The surface this nanobody covers is a largely hydrophobic patch where a helix lies against a beta sheet, with charged residues around the rim. It belongs to a Roadblock/LAMTOR2 domain-containing protein from Pleurotus.

Target sequence: MSTPEIDHTLSLLSSHRTVLGYVVLSRGHPHGIVRQSGVIFDGEHGRKYAIAIGKIMESVQSSLEDLSDDPNGGDEVRFLRIRTKRHEIMVSPDDKYLLAVLHDPAS

Starting nanobody: QLQLVESGGGLVQAGGSMRLSCAASGSIIGYLMGWHRQAPGKQRELVAAILFEFTNYDDSVKGRFTISRDNTKNTVYLQMNSLKVEDTAVYYCARLKSILSSRDYWGQGTQVTVSS

Predicted starting complex, target first:
Amino acid sequence: MSTPEIDHTLSLLSSHRTVLGYVVLSRGHPHGIVRQSGVIFDGEHGRKYAIAIGKIMESVQSSLEDLSDDPNGGDEVRFLRIRTKRHEIMVSPDDKYLLAVLHDPAS
Amino acid sequence: QLQLVESGGGLVQAGGSMRLSCAASGSIIGYLMGWHRQAPGKQRELVAAILFEFTNYDDSVKGRFTISRDNTKNTVYLQMNSLKVEDTAVYYCARLKSILSSRDYWGQGTQVTVSS
């Protein structure tokens, strides 16, 4: 269900010209694409890119869990930032979804 | 449960400045965080919002107010400059219902009073 707050998120991201696109993925395996925007996420290449981002996020989480011998479990990824030669990818996980935003880092 | 605690409010003369803080007990960086305000007899209105490093402002405060975030302290700030009597209100920090969040979380509010 769309709410005014969801519209504010989309409006906020859309208002920044350095934002190349975003994607919302369901948690789990396989990841489902719940929402997307931006040419970079269009088509088969875009779908693969979105799924790859989800796989990267979950691999980091799994690796941190594997490091812990603590009976209380491992650490939790709250934010993942990846800077590549082309873009910066910011990923924020939640219980049900991942939000990933691609942008050109501004100065 | 996420808790949000505002601080930094008080009495200030018109033209003055004040910084509000909102300490969060949980993650804020990938969530839509906002400052709202409610003046007596008026509805609560969004003043500023931040998601990652992207910000947006109500027209009435643009150029005067700045929302920011310190991820190491899990804290959201509202820097308020060139304050006007019309800015008098209770200011609320919120983590708003959004793509990642199914519910709003609100602080208890902090009073800002701007005297002429």
């Amino acid at each position: 269900m769309s709410t005014p707050e969801i519209d504010h998120t989309l409006s906020l991201l859309s208002s920044h010209r350095t934002v190349l696109g975003y994607v919302v993925l369901s948690r789990g395996h396989p990841h489902g694409i719940v929402r997307q925007s931006g040419v970079i996420f269009d088509g088969e290449h875009g779908r693969k890119y979105a799924i790859a981002i989800g796989k990267i996020m979950e691999s980091v989480q799994s690796s941190l869990e594997d490091l812990s011998d603590d009976p209380n479990g491992g650490d939790e990824v709250r934010f993942l930032r990846i800077r590549t030669k082309r873009h910066e990818i910011m990923v924020s996980p939640d219980d049900k979804y991942l939000l990933a935003v691609l942008h050109d880092p501004a100065s | 449960q996420l808790q949000l605690v505002e601080s930094g409010g008080g009495l200030v003369q018109a033209g003055g400045s004040m910084r509000l803080s909102c300490a969060a007990s949980g993650s804020i960086i990938g969530y839509l965080m906002g400052w709202h305000r409610q003046a007596p007899g008026k509805q609560r209105e969004l003043v500023a919002a931040i998601l990652f490093e992207f910000t947006n402002y109500d027209d009435s405060v643009k150029g005067r107010f700045t929302i920011s975030r310190d991820n190491t302290k899990n804290t959201v700030y509202l820097q308020m400059n060139s304050l006007k009597v019309e800015d008098t209100a209770v200011y609320y920090c919120a983590r708003l219902k959004s793509i990642l969040s199914s519910r709003d979380y609100w602080g208890q509010g902090t009073q800002v009073t701007v005297s002429s």

At the start, the binder's CDR2 loop reaches from target L12 and L13 on the helix to M90 and V101 on the sheet, with CDR1 and CDR3 adding contacts alongside. Every structure and effect here comes from computed predictions, with nothing measured. Each mutant is made from, and compared with, the best design so far, called the reference.

## Mutant 1: position 104

With D to N at position 104, the binder's predicted affinity stays about level. Neither side chain keeps in touch with the target from this spot in CDR3, so the charge probably matters little. The reference is unchanged.

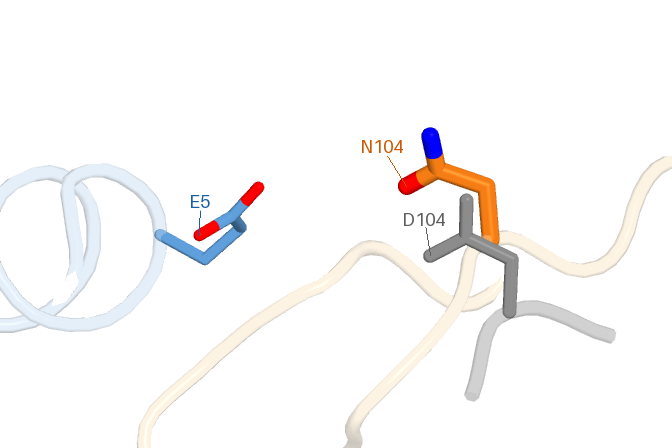
D to N at position 104 near target E5, with the old side chain gray, the new one orange and target residues blue. These views use one predicted model apiece and draw its polar contacts as dashes; the text follows the consensus of the predictions, so the two can differ.

## Mutant 2: positions 30 and 51

Against the reference, G to R at position 30 plus L to R at position 51 loses heavily on predicted binding. Binder G30 grazes the target's sheet, while L51 rests on target L12 and L13. The mutant cannot be placed reliably. Bulky, charged arginines plausibly fit this oily surface badly, though either could be responsible.

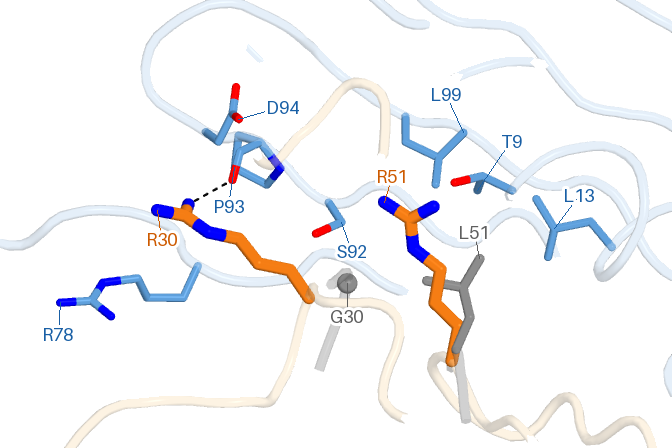
G to R at position 30 and L to R at position 51, among target L13, R78, S92 and L99.

## Mutant 3: positions 52 and 53

The mutant with F to I at position 52 and E to L at position 53 is predicted to bind worse. Binder I52 keeps target F79 and M90 but falls short of S92, L99 and V101, which the ring reaches. Binder L53 trades a salt bridge with target R81 for packing against M90. Either loss could explain the drop.

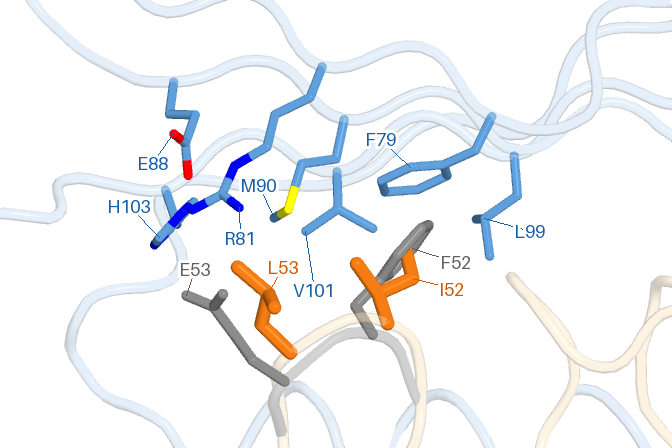
F to I at position 52 and E to L at position 53, with target F79, R81 and M90.

## Mutant 4: position 49

Placed in the reference, A to G at position 49 seems inconsequential for predicted binding. Both residues only brush target L12, so the methyl group appears to add little. The reference keeps alanine.

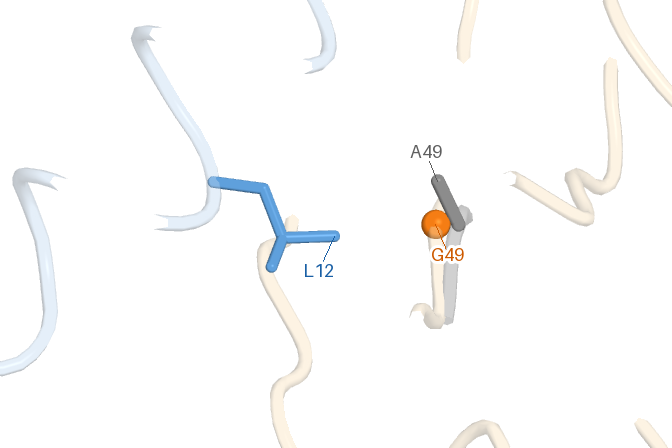
A to G at position 49, beside target L12.

## Mutant 5: position 54

With F to V at position 54, predicted affinity falls steeply. Binder F54 spans helix and sheet, touching target L12, L13, H16, V19, M90, V101 and H103. The mutant has no dependable pose, but valine is presumably too short to fill that space.

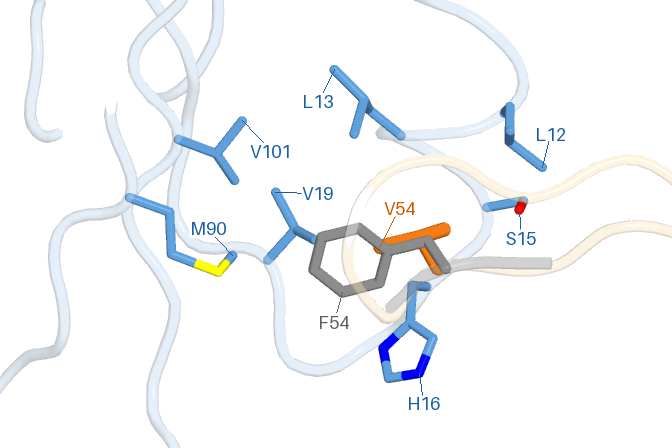
F to V at position 54, surrounded by target L12, L13, H16, V19 and M90.

## Mutant 6: position 53

E to H at position 53 likely ties with the reference on computed binding. Binder E53 pairs with target R81 but also sits near the negative E88. Histidine gives up both the attraction and the repulsion and leans on target M90 and H103, perhaps an even trade. The reference keeps glutamate.

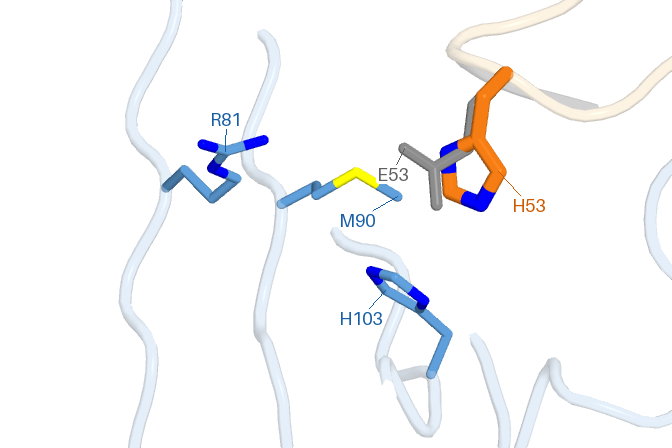
E to H at position 53, with target R81, M90 and H103.

## Mutant 7: positions 99 and 102

The mutant with I to Y at position 99 and S to P at position 102 is predicted to bind better and becomes the reference. Binder I99 touches target T9 and V24, whereas the larger tyrosine lies across I6, V24, V34 and R35. Position 102 makes no lasting contact either way, although proline may stiffen CDR3. The credit cannot be divided.

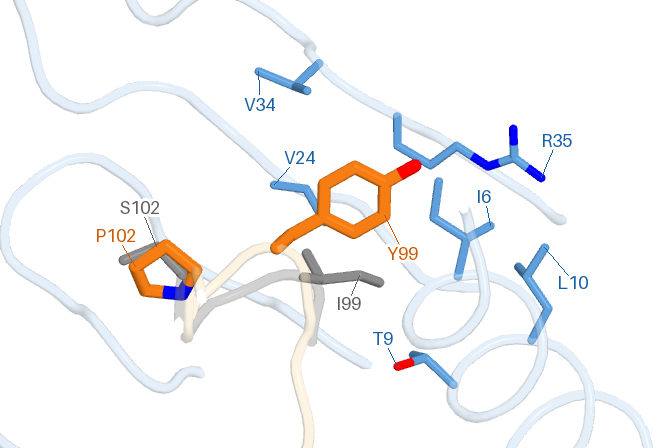
I to Y at position 99 and S to P at position 102, with target I6, V24, V34 and R35.

## Mutant 8: positions 56 and 99

Adding N to K at position 56 and Y to V at position 99 seems to make little difference to predicted binding, and neither is kept. Where binder N56 skims the helix, lysine hydrogen bonds to target S11 and presses on L12. Valine keeps target V24 and trades I6, V34 and R35 for L99. A gain at one site may offset a loss at the other.

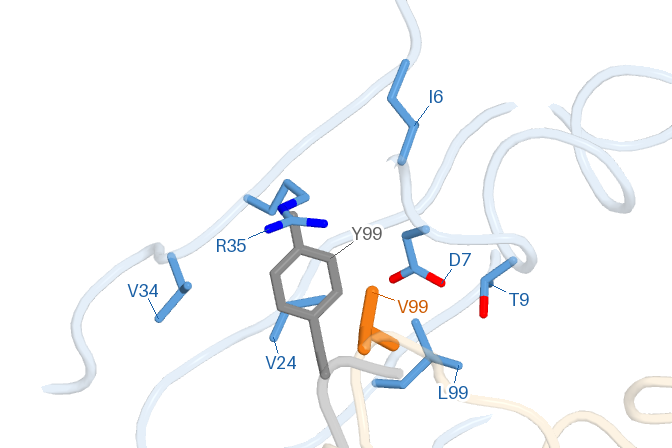
Y to V at position 99, with target I6, V24, V34, R35 and L99.

## Mutant 9: positions 51 and 103

Under L to I at position 51 and R to F at position 103, predicted affinity rises, and both edits enter the reference. Isoleucine holds target L12 but lets go of L13 and L99. Phenylalanine settles against target H8, where arginine had no stable partner.

The whole binder also shifts. Its I29 and Y31 engage target R78, its S98 replaces Y31 in hydrogen bonding to target D94, and its Y99 leaves target I6. This mutant alone cannot show which edit helps.

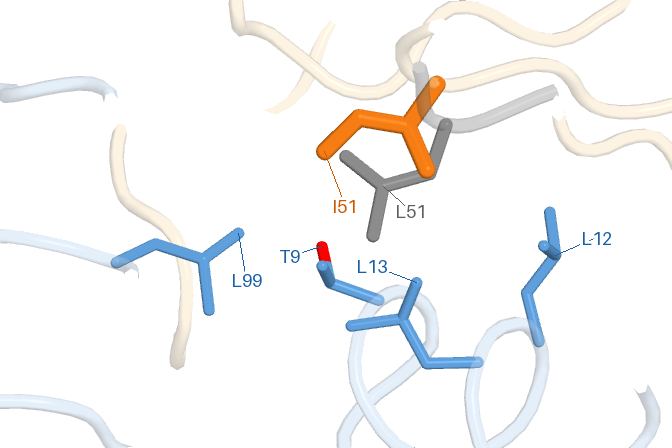
L to I at position 51, with target T9, L12, L13 and L99.

## Mutant 10: positions 53 and 54

Against the reference, E to H at position 53 with F to V at position 54 loses badly on modelled binding. Histidine again exchanges the salt bridge to target R81 for packing. Valine reaches only target L12 and H16, and binder T55 loses its backbone hydrogen bond to that H16. The earlier single edits point to valine as the main cause.

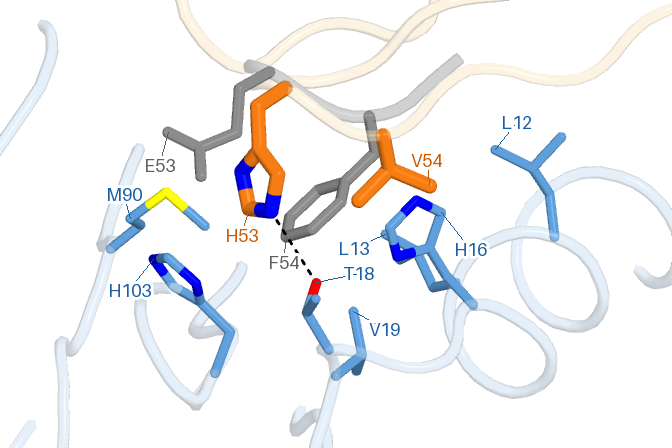
E to H at position 53 and F to V at position 54, with target L12, H16, M90 and H103.

## Mutant 11: positions 29 and 103

The mutant with I to Y at position 29 and F to K at position 103 is expected to bind far worse. Binder Y29 still touches target F79 but loses the packing and backbone hydrogen bond to R78. Lysine abandons target H8, and the pose moves. Losing holds on both sides of the patch may explain the size of the drop.

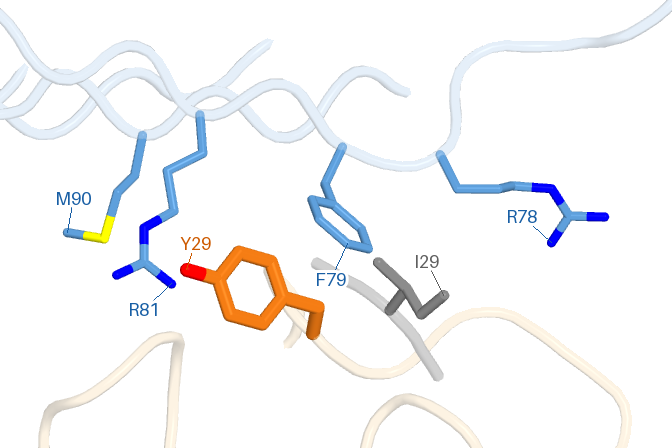
I to Y at position 29, with target R78, F79, R81 and M90.

## Mutant 12: position 99

In the reference, Y to T at position 99 appears unfavorable to predicted binding. Binder Y99 now lies along target S92, P93 and D94, hydrogen bonding to their backbone and to the S92 side chain. Threonine, probably too short for this role, meets target D7 and V24 instead. Binder I29 and Y31 also lose contacts with target R78.

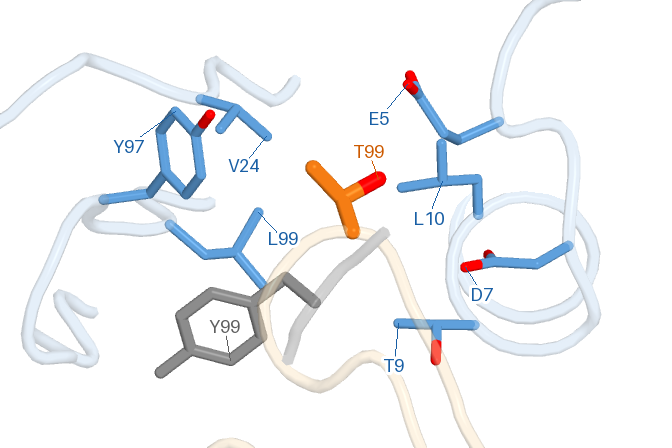
Y to T at position 99, with target D7, T9, V24 and L99.

## Mutant 13: position 51

With I to L at position 51, predicted affinity climbs, and the restored leucine joins the reference. It regains target L13 and L99 alongside L12, suggesting that a side chain branching farther from the backbone fits better. This design differs from mutant 7 only by binder F103, which isolates that phenylalanine as a predicted gain.

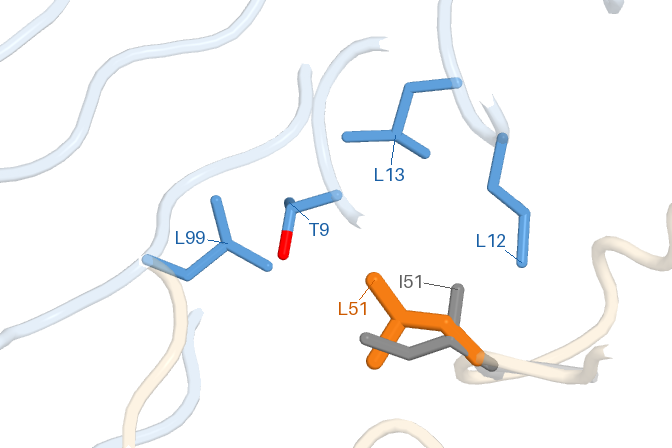
I to L at position 51, with target T9, L12, L13 and L99.

## Mutant 14: positions 31 and 51

Y to F at position 31 with L to H at position 51 trails the reference by a wide margin in predicted binding. Without its hydroxyl, binder residue 31 loses a hydrogen bond to target R78 and most of its packing. The more polar histidine keeps target L12 but not L13 or L99. Both edits plausibly cost something.

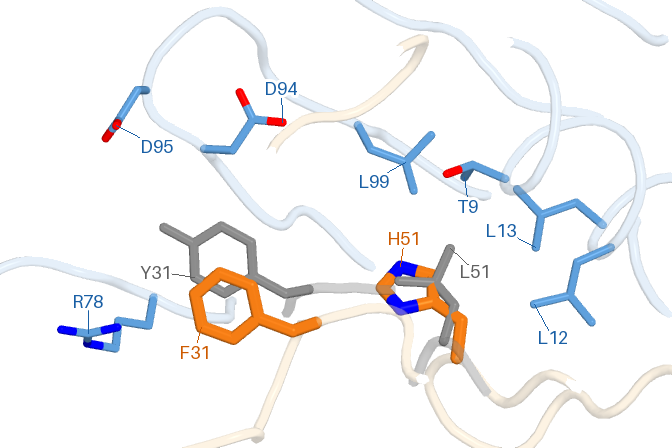
Y to F at position 31 and L to H at position 51, with target L12, L13, R78 and D94.

## Mutant 15: positions 29 and 55

The mutant with I to Y at position 29 and T to Y at position 55 is predicted to bind less well. Binder residue 29 leaves target R78 for F79 and R81, while residue 55 swaps its backbone hydrogen bond to target H16 for packing. The binder shifts, perhaps to accommodate the rings, and its L51 comes off target L12.

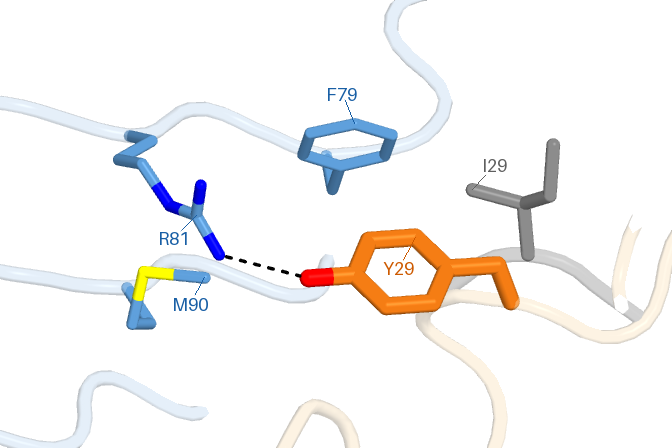
I to Y at position 29, with the old binder laid onto the new pose beside target F79, R81 and M90.

## Mutant 16: positions 30 and 99

Together, G to N at position 30 and Y to N at position 99 look strongly unfavorable to computed binding. Binder N30 forms hydrogen bonds with target R78, S92 and P93 where glycine makes only glancing contact. But binder N99 gives up the tyrosine's whole network to rest on target V24, and binder I29 and Y31 lose their bonds to target R78. The new bonds apparently cannot compensate.

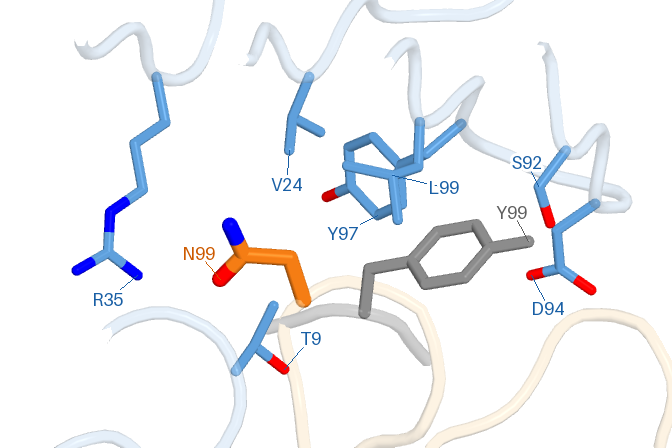
Y to N at position 99, with target T9, V24, S92 and D94.

## Mutant 17: positions 56 and 101

Under N to Y at position 56 and S to R at position 101, predicted affinity declines. Tyrosine lies on target L12 as asparagine does, and arginine grazes target I6 where serine grazes H8. These contacts do not explain the result, though elsewhere binder L96 and S98 slip off target H8 and Y97.

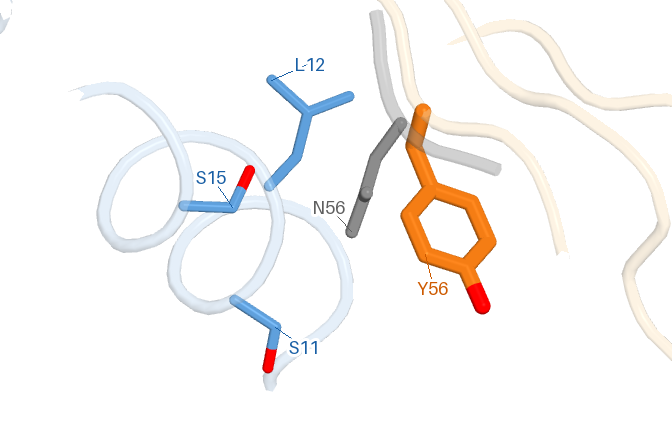
N to Y at position 56, with target S11, L12 and S15.

## Mutant 18: positions 51 and 96

Against the reference, L to V at position 51 plus L to R at position 96 loses heavily on predicted binding. The shorter valine retains only target L13. Arginine leaves target H8 for I6 and T9, hydrogen bonding to the latter. Binder L32 and F54 also lose contacts with the helix, suggesting a generally poorer fit along it.

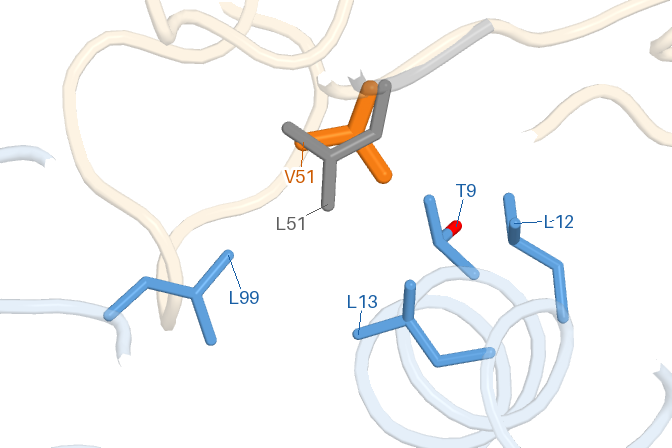
L to V at position 51, with target T9, L12, L13 and L99.

## Mutant 19: positions 54 and 101

The mutant with F to M at position 54 and S to D at position 101 is predicted to bind about as well as the reference, which stands. Methionine keeps target L12, L13 and H16 but misses V19 and the sheet, while aspartate gains a salt bridge to target K96. Methionine may be an adequate filler, or the bridge may mask its cost.

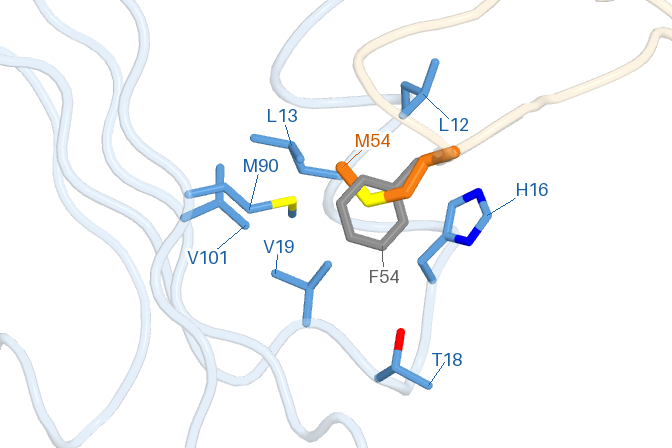
F to M at position 54, with target L12, L13, H16, V19 and M90.

## What this target wants

The best design is mutant 13, which carries I to Y at position 99, S to P at position 102 and R to F at position 103. It is predicted to bind far better than the start, with moderate confidence in the modelled interface.

Final nanobody: QLQLVESGGGLVQAGGSMRLSCAASGSIIGYLMGWHRQAPGKQRELVAAILFEFTNYDDSVKGRFTISRDNTKNTVYLQMNSLKVEDTAVYYCARLKSYLSPFDYWGQGTQVTVSS

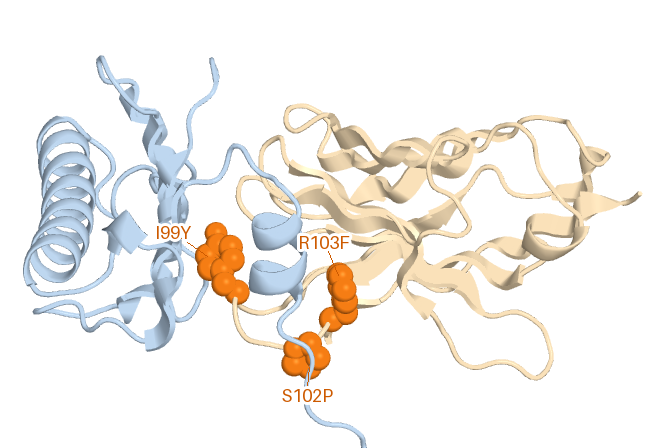
The final complex, with the target pale blue, the binder pale orange and side chains that differ from the start as orange spheres.

The predictions favor a hydrophobic center in CDR2: leucine at binder position 51 against target L12, L13 and L99, phenylalanine at 52 on the sheet, and a large nonpolar residue at 54 between helix and sheet. In CDR3 they favor an aromatic ring at 103 against target H8 and, in the final pose, tyrosine at 99 to pack and hydrogen bond along target S92 to D94. Binder I29 and Y31 hold target R78 at the rim and look worth keeping, though they are only edited alongside other positions.

Binder positions 49, 53 and 104 tolerate the single edits tried. The predictions argue against valine at 54, isoleucine at 51 and short polar residues at 99, and every mutant with a charged, polar or smaller residue at 51 fares far worse. New hydrogen bonds offer little predicted benefit when established packing is lost along the way.